The surface this binder covers is a largely helical face, bordered by loops, where hydrophobic and charged side chains lie close together. It belongs to a DUF6998 domain-containing protein from the Terrabacteria group, and the binder is an 86-residue miniprotein that lays two helices against it.

Target sequence: MENPKTIQVDNKLINIIKSAIDVALEYEAATNGKRKLGITGEVGEVLVCHQLGLRLVLDSRSEGFDAMDKDGLRVQIKTRRSETEGLPRDAGRTGIFSKHEFDYALLVLLDHEYELREIWQVDYNKLKPIIEKQKRRQPNLSSFKGVGEKIFDNNP

Starting binder: MSKEELEERIEELERQLESLQQQILQIFQQMLELLAEMQNGRATEKQEEQFENALEEYNQLAEEFKRVARRYRRALRRLEEAEEEQ

The two are predicted to dock like this:
């Protein structure tokens, strides 16, 4: 198996994503919050890879994971953004986890303005029982946090 | 402008926003692929030029999106005003 094509998240990519955030926020404002650009996943992936020094996988759909760390471990990233002030609610869902092999997962929590607030990490072995109990492979945030560790906190 | 004409304009503006969103996503993926080549030291001078052109197009699409979004907001406000006059 060839190694997936990856990219380091540098300041060029950060500036591009900041521009995308401005567009997304203007669209939401124009529609009184009723329409969104749906870029939460891309923003979360870029921000967390920059924060943790991970390499972003270019074709994550084919690979089944979103990033690789410096030790070559495969990382799946799930991002949630709060619809209001504060953090996403714990009863919310993380999103569907891939059936592909990965080594650990990150839960990325953004506030309403797409600011990175928290990152939680869970090894695959601890996460597997929780996601396999569900037909849709979509645990809630509290279940993920319950077996995980908060590794980044930028709350005011 | 009539209520019906406003509703048709709103629908057209929504189609424009959806089209611009798709174009922005496509150019973003293209930029990622070019950045990967540039980071590995494999990028030709032509590929570096392609990245700069893609970045310029991205910026133009983002500005156009914002202009259309402002027109959309204005059209929605006019529709509200037309409904209040009834």
């Amino acid at each position: 198996m060839e190694n997936p094509k990856t990219i380091q998240v540098d300041n060029k990519l950060i500036n591009i994503i900041k521009s995308a955030i401005d567009v997304a926020l203007e669209y939401e404002a124009a529609t009184n919050g009723k329409r969104k650009l749906g870029i939460t996943g891309e923003v979360g992936e870029v921000l967390v890879c920059h924060q943790l020094g991970l390499r972003l996988v270019l074709d994550s759909r084919s690979e089944g994971f979103d990033a690789m760390d410096k030790d070559g471990l495969r990382v799946q990233i799930k991002t949630r953004r709060s619809e209001t002030e504060g953090l996403p609610r714990d009863a919310g869902r993380t999103g569907i986890f891939s059936k592909h092999e990965f080594d650990y997962a990150l839960l990325v929590l953004l506030d309403h303005e797409y600011e990175l607030r928290e990152i939680w990490q869970v090894d695959y072995n601890k996460l597997k029982p929780i996601i396999e109990k569900q037909k849709r492979r979509q645990p809630n945030l509290s279940s993920f946090k319950g077996v995980g560790e908060k590794i980044f906190d930028n709350n005011p | 402008m009539s209520k019906e004409e406003l509703e048709e304009r709103i629908e057209e503006l929504e189609r424009q926003l959806e089209s611009l969103q798709q174009q922005i996503l496509q150019i973003f993926q293209q930029m990622l692929e070019l950045l990967a080549e540039m980071q590995n030291g494999r990028a030709t001078e032509k590929q570096e030029e392609q990245f700069e052109n893609a970045l310029e197009e991205y910026n133009q699409l983002a500005e156009e999106f914002k202009r259309v979004a402002r027109r959309y907001r204005r059209a929605l406000r006019r529709l509200e005003e037309a409904e209040e006059e009834q």

All structures and outcomes here are computational predictions, and none has been measured in an experiment. Each round makes one edit to the template, the best design so far, and is judged against it.

If Q29R is made, would you predict a stronger or weaker binder? Neither; predicted binding is comparable. Gln29, on the binder's first helix, only grazes the target's Leu58, and arginine finds no steady partner. The binder's Glu14 salt bridge to Arg35 and Gln39 hydrogen bond to Asp10 disappear at no apparent cost. The template stays.

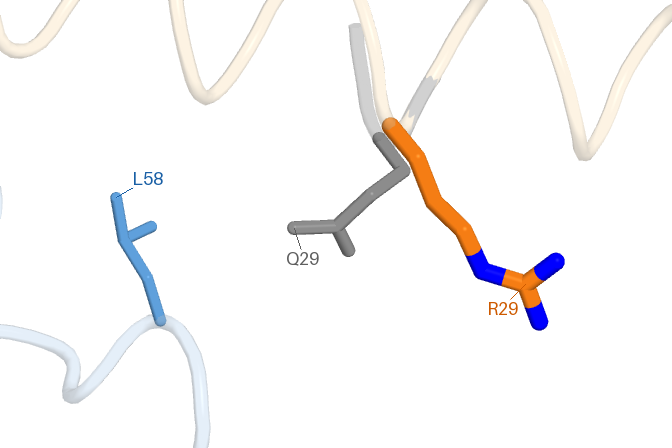
Q29R is shown near Leu58, with the old side chain gray, the new one orange and the target's residues blue. Throughout, dashed lines are the polar contacts of just the one model drawn; the text counts only contacts that most of the models share.

True or false: Q39L is predicted to favor binding. False; it is expected to disfavor binding severely. The binder's Gln39 rests against the target's Ile7 and Gln8 and hydrogen-bonds to the Gln8 backbone and to Asp10. With leucine, the complex cannot be placed reliably. Leucine's side chain makes no hydrogen bonds, which suggests that this loop needs a polar partner.

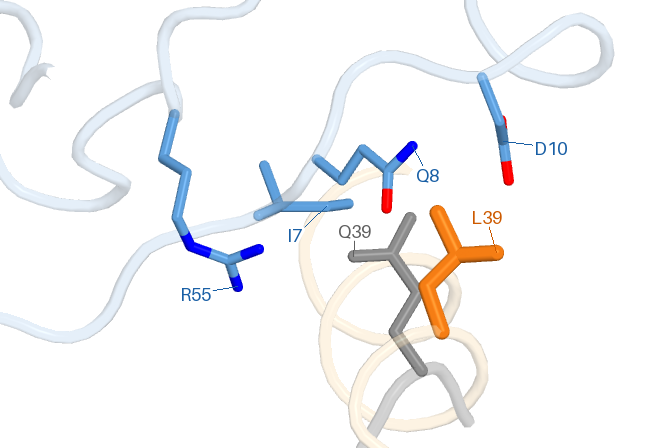
Q39L, laid onto the earlier design's pose, is shown with the target's Ile7, Gln8, Asp10 and Arg55.

Would you expect L17Y to help the binder engage the target? No, it is predicted to hinder engagement. Both residues at this first-helix position lie against the target's Tyr27. The binder's Tyr72 gains contact with Ala30, but Glu14 loses its salt bridge, Leu32 leaves Leu58 and Phe65 leaves Leu37. Tyrosine may fit poorly enough to shift the interface.

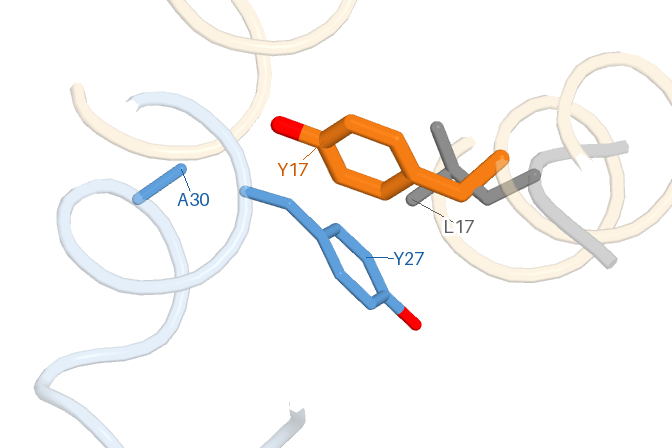
L17Y is shown with the target's Tyr27 and Ala30.

What does A69Y do to predicted binding strength? It decreases sharply. Ala69, on the binder's second helix, sits just within reach of the target's Glu26 and Ala30, and the tyrosine variant has no dependable bound arrangement. The helices probably pass too close here to admit a ring.

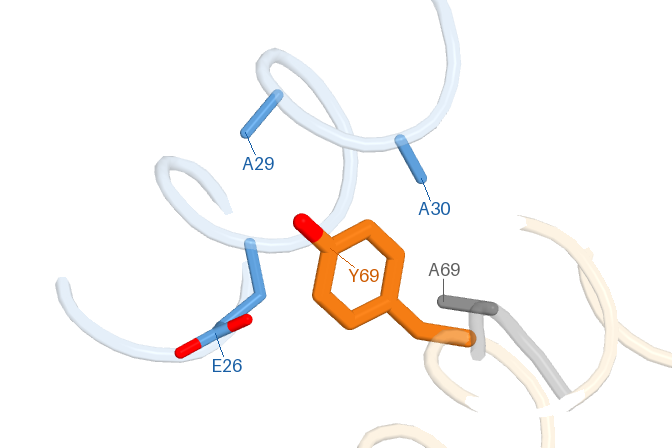
A69Y is shown with the target's Glu26, Ala29 and Ala30.

Would K66R count as an affinity-maturing edit? No, it erodes predicted affinity. Lysine and arginine at this second-helix position both lean on the target's Glu26, and both carry a positive charge. The contacts do not explain the loss, and the template keeps its lysine.

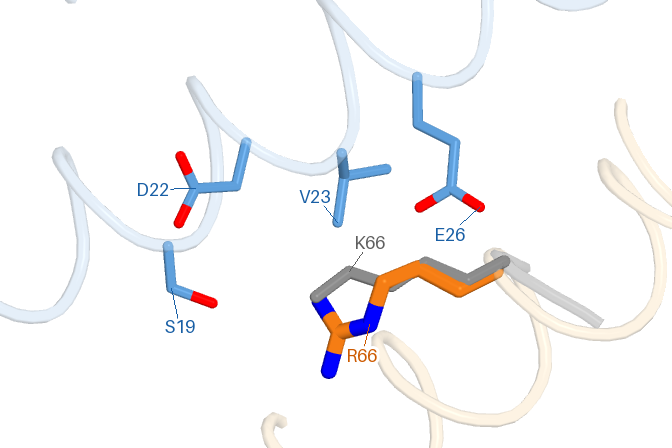
K66R is shown with the target's Ser19, Asp22, Val23 and Glu26.

Is the Q21E variant expected to bind worse? No, about equally. Gln21, on the binder's first helix, touches the target's Leu37 and hydrogen-bonds to its backbone. Glutamate keeps the touch but gives up the bond, which therefore seems to contribute little. The template is unchanged.

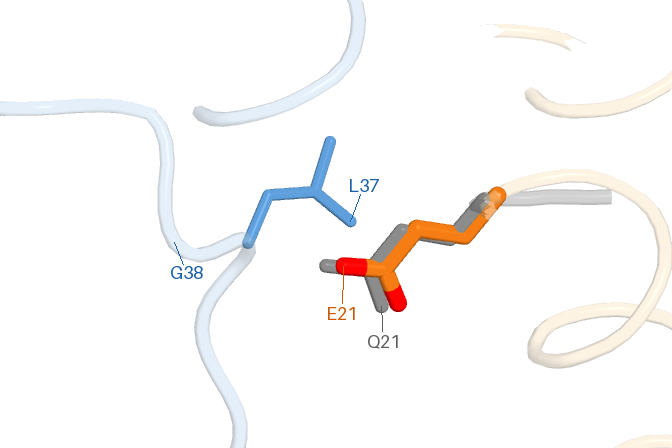
Q21E is shown with the target's Leu37 and Gly38.

With L17F, would you call the modelled binder stronger or weaker? Stronger. Phenylalanine takes over leucine's contact with the target's Tyr27. Elsewhere, the binder's Leu32 loses Leu58, Leu35 loses Ile7 and Gln39 loses Asp10, so the contacts alone do not account for the gain. A flat ring may suit Tyr27, provided it lacks the hydroxyl that tyrosine brings. L17F joins the template.

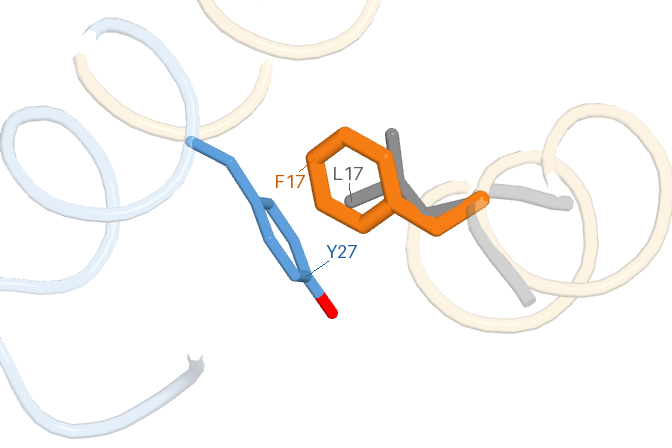
L17F is shown with the target's Tyr27.

True or false: A36E should favor binding in the model. True. Ala36, on the binder's first helix, scarcely reaches the target's Lys5, Ile7 and Leu58, whereas glutamate settles against them, though the binder's Leu35 parts from Lys12. The longer side chain probably fills open space, and its charge may suit Lys5, although no salt bridge appears. A36E is carried forward alongside L17F.

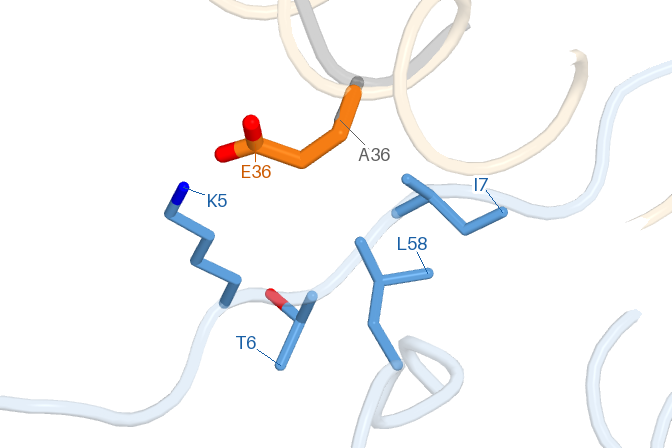
A36E is shown with the target's Lys5, Thr6, Ile7 and Leu58.

Should R73M help the binder take hold of the target? No, predicted engagement seems unaffected. Arg73, on the binder's second helix, lies over the target's Ala30, and methionine does the same. Alanine offers no charge to pair with, so arginine's charge appears dispensable. The edit is not kept.

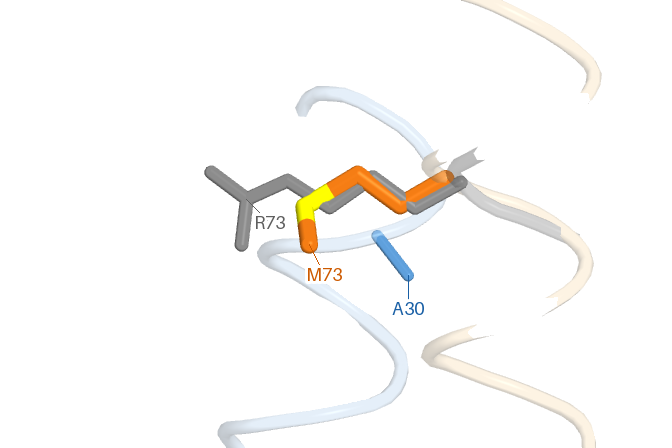
R73M is shown with the target's Ala30.

How does E14M affect computed binding strength? It is essentially unaffected. Glu14, on the binder's first helix, lies along the target's Arg35 and forms a salt bridge with it. Methionine preserves only the packing, and the binder's Arg70 also loses its bridge to Glu26. These charge pairs may add little, or methionine may compensate. The template stays.

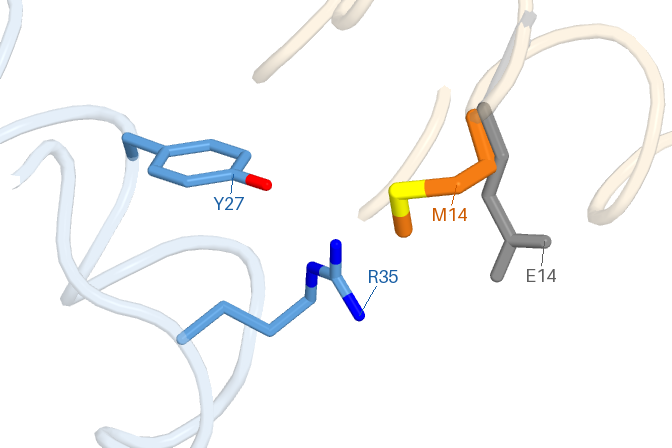
E14M is shown with the target's Tyr27 and Arg35.

Does Y58F mature predicted affinity? No, it stays flat. Tyr58, on the binder's second helix, presses against the target's Ile16 and hydrogen-bonds to its backbone. Phenylalanine cannot make that bond but contacts Ile16 and Ser19, suggesting that the ring matters more than the hydroxyl. Tyrosine remains.

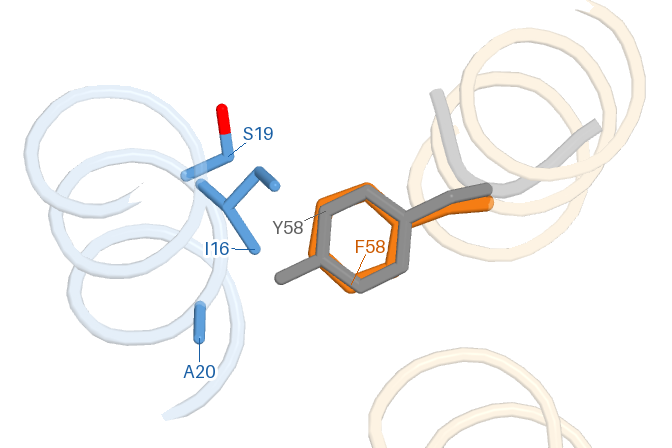
Y58F is shown with the target's Ile16, Ser19 and Ala20.

Is the F17I variant predicted to bind worse? Yes, worse. Isoleucine still meets the target's Tyr27, but the binder's nearby Glu14 loses both its packing and its salt bridge with Arg35. With leucine, tyrosine and isoleucine all behind phenylalanine, this spot seems to prefer a ring that is entirely nonpolar.

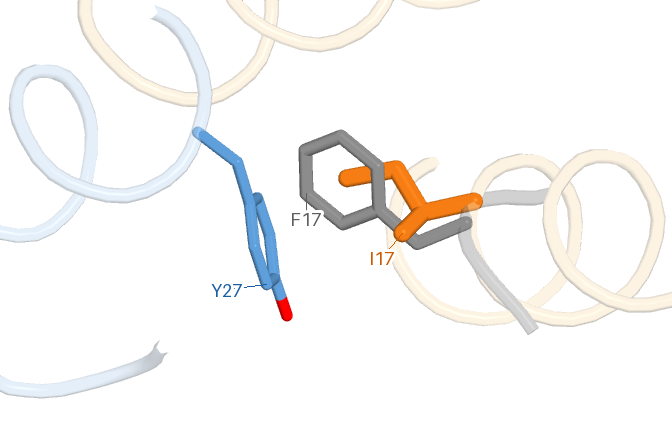
F17I is shown with the target's Tyr27.

If F65K is made, is the predicted binder stronger or weaker? Much weaker. Phe65, on the binder's second helix, nestles among the target's Val23, Tyr27 and Leu37, and with lysine no convincing complex emerges. The likely cause is that a hydrophobic patch loses its cover and is offered a charge that prefers water.

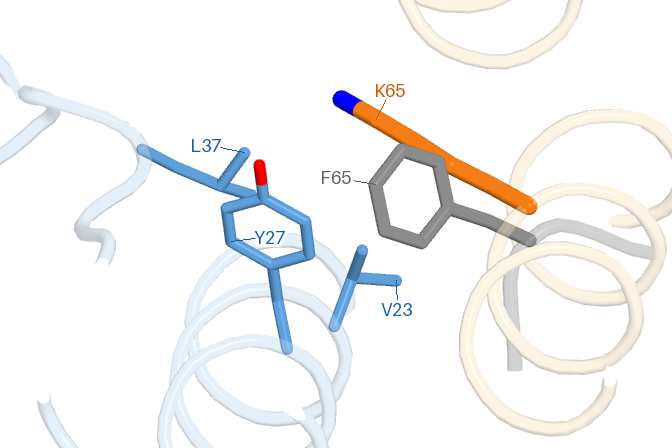
F65K is shown with the target's Val23, Tyr27 and Leu37.

True or false: the predictions have A62R favoring binding. False; it strongly disfavors predicted binding. The binder's Ala62 only brushes the target's Ser19 and Val23. Arginine contacts them fully, and the binder's Tyr58 gains a hydrogen bond to Ser19, but Lys66 comes off Val23 and Arg70 loses its bridge to Glu26. The long side chain probably wedges the second helix away.

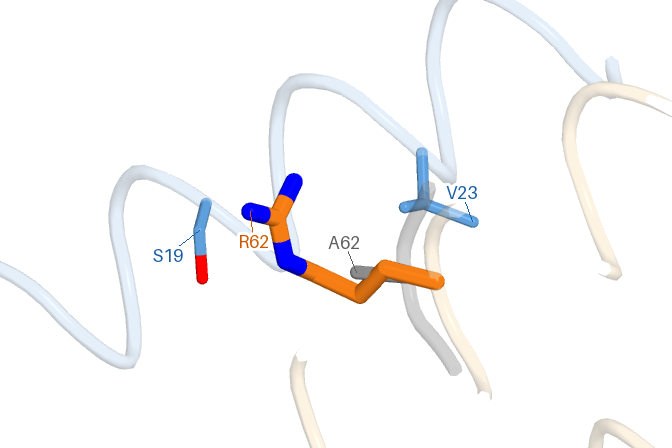
A62R is shown with the target's Ser19 and Val23.

Would you expect L32F to improve engagement? No, it should hinder it greatly, according to the model. Either residue at this first-helix position touches the target's Leu13. With phenylalanine, however, the binder's Phe28 loses Leu13, and Tyr58 trades its packing and backbone bond at Ile16 for a hydrogen bond to Ser19. The larger ring seems to displace other side chains from the hydrophobic patch.

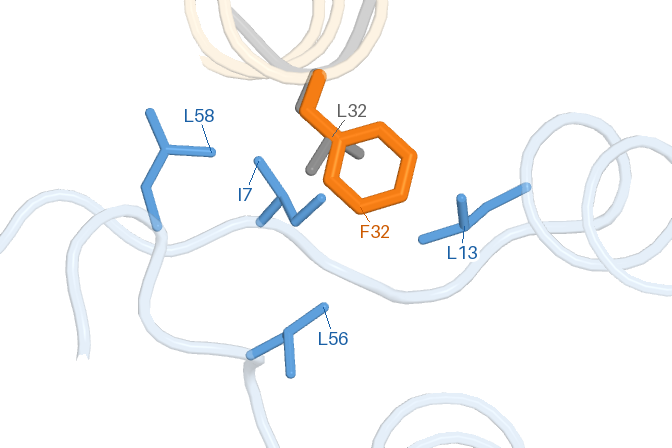
L32F is shown with the target's Ile7, Leu13, Leu56 and Leu58.

What is the impact of R73E on expected binding strength? It is about unchanged. Glutamate lies over the target's Ala30 just as the binder's arginine does. Positive, neutral and negative side chains all fare alike here, so charge appears unimportant. The template keeps arginine.

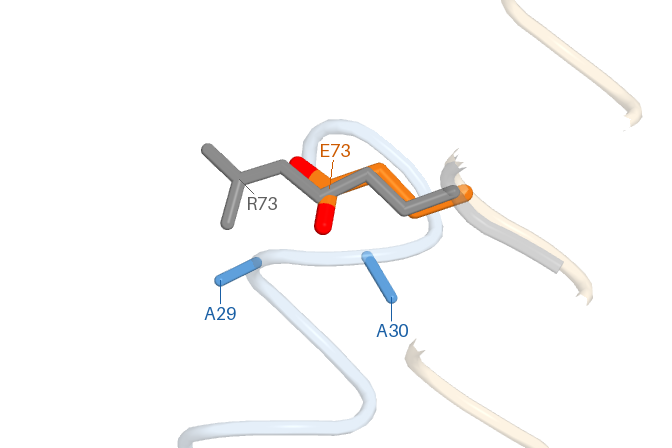
R73E is shown with the target's Ala29 and Ala30.

Would A69W be considered affinity-maturing? No, it badly erodes predicted affinity. Unlike alanine, tryptophan presses on the target's Glu26 and Ala30, and it hydrogen-bonds to Glu26. Meanwhile the binder's Glu14 separates from Arg35 and Lys66 from Val23. As with tyrosine, bulk here probably disturbs the fit more than new contacts can repay.

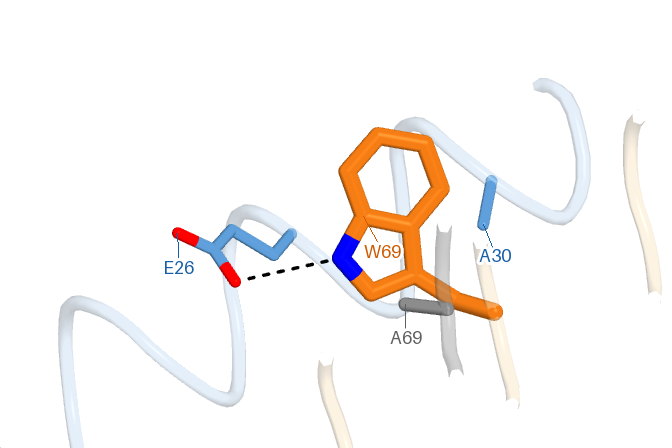
A69W is shown with the target's Glu26 and Ala30.

Is the F28Y variant going to bind worse in the model? No, better. Phe28, on the binder's first helix, sits against the target's Leu13 and Ile16. Tyrosine keeps these contacts, also reaches Ile17 and Glu42, and hydrogen-bonds to Glu42. The hydroxyl probably helps because a carboxylate waits at the rim of the hydrophobic patch. F28Y joins the template.

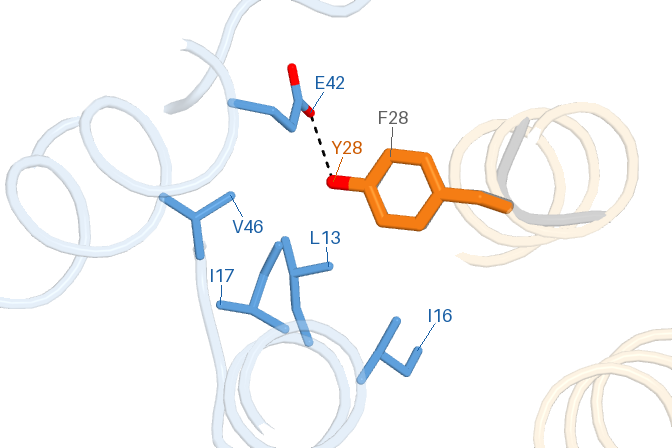
F28Y is shown with the target's Leu13, Ile16, Ile17, Glu42 and Val46.

The best design overall combines L17F/F28Y/A36E. Its interface is modelled with confidence, and it is predicted to bind far better than the starting design.

Final binder: MSKEELEERIEELERQFESLQQQILQIYQQMLELLEEMQNGRATEKQEEQFENALEEYNQLAEEFKRVARRYRRALRRLEEAEEEQ

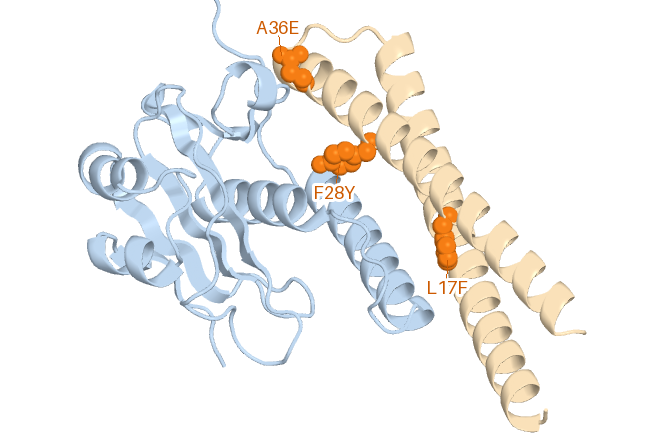
The whole final complex is shown with the target pale blue, the binder pale orange and the side chains that differ from the start as orange spheres.

For this target, the predictions favor well-fitted hydrophobic cover of two patches. Around the target's Leu13, Ile16 and Ile17, they favor binder Tyr28, whose hydroxyl reaches Glu42, leucine at 32 and an aromatic ring at 58. Around the target's Val23, Tyr27 and Leu37, they favor phenylalanine at binder positions 17 and 65. The target's loop from Lys5 to Gln8 is best met by binder Glu36 and the hydrogen-bonding Gln39, while lysine outperforms arginine at binder position 66, beside the target's Glu26.

Binder positions 14, 21, 29 and 73 tolerate the replacements tried. The predictions argue against bulky side chains in place of the binder's alanines at 62 and 69, phenylalanine at 32, lysine at 65, leucine at 39, and tyrosine or isoleucine at 17. Added contacts seem to pay only when the rest of the interface stays well seated.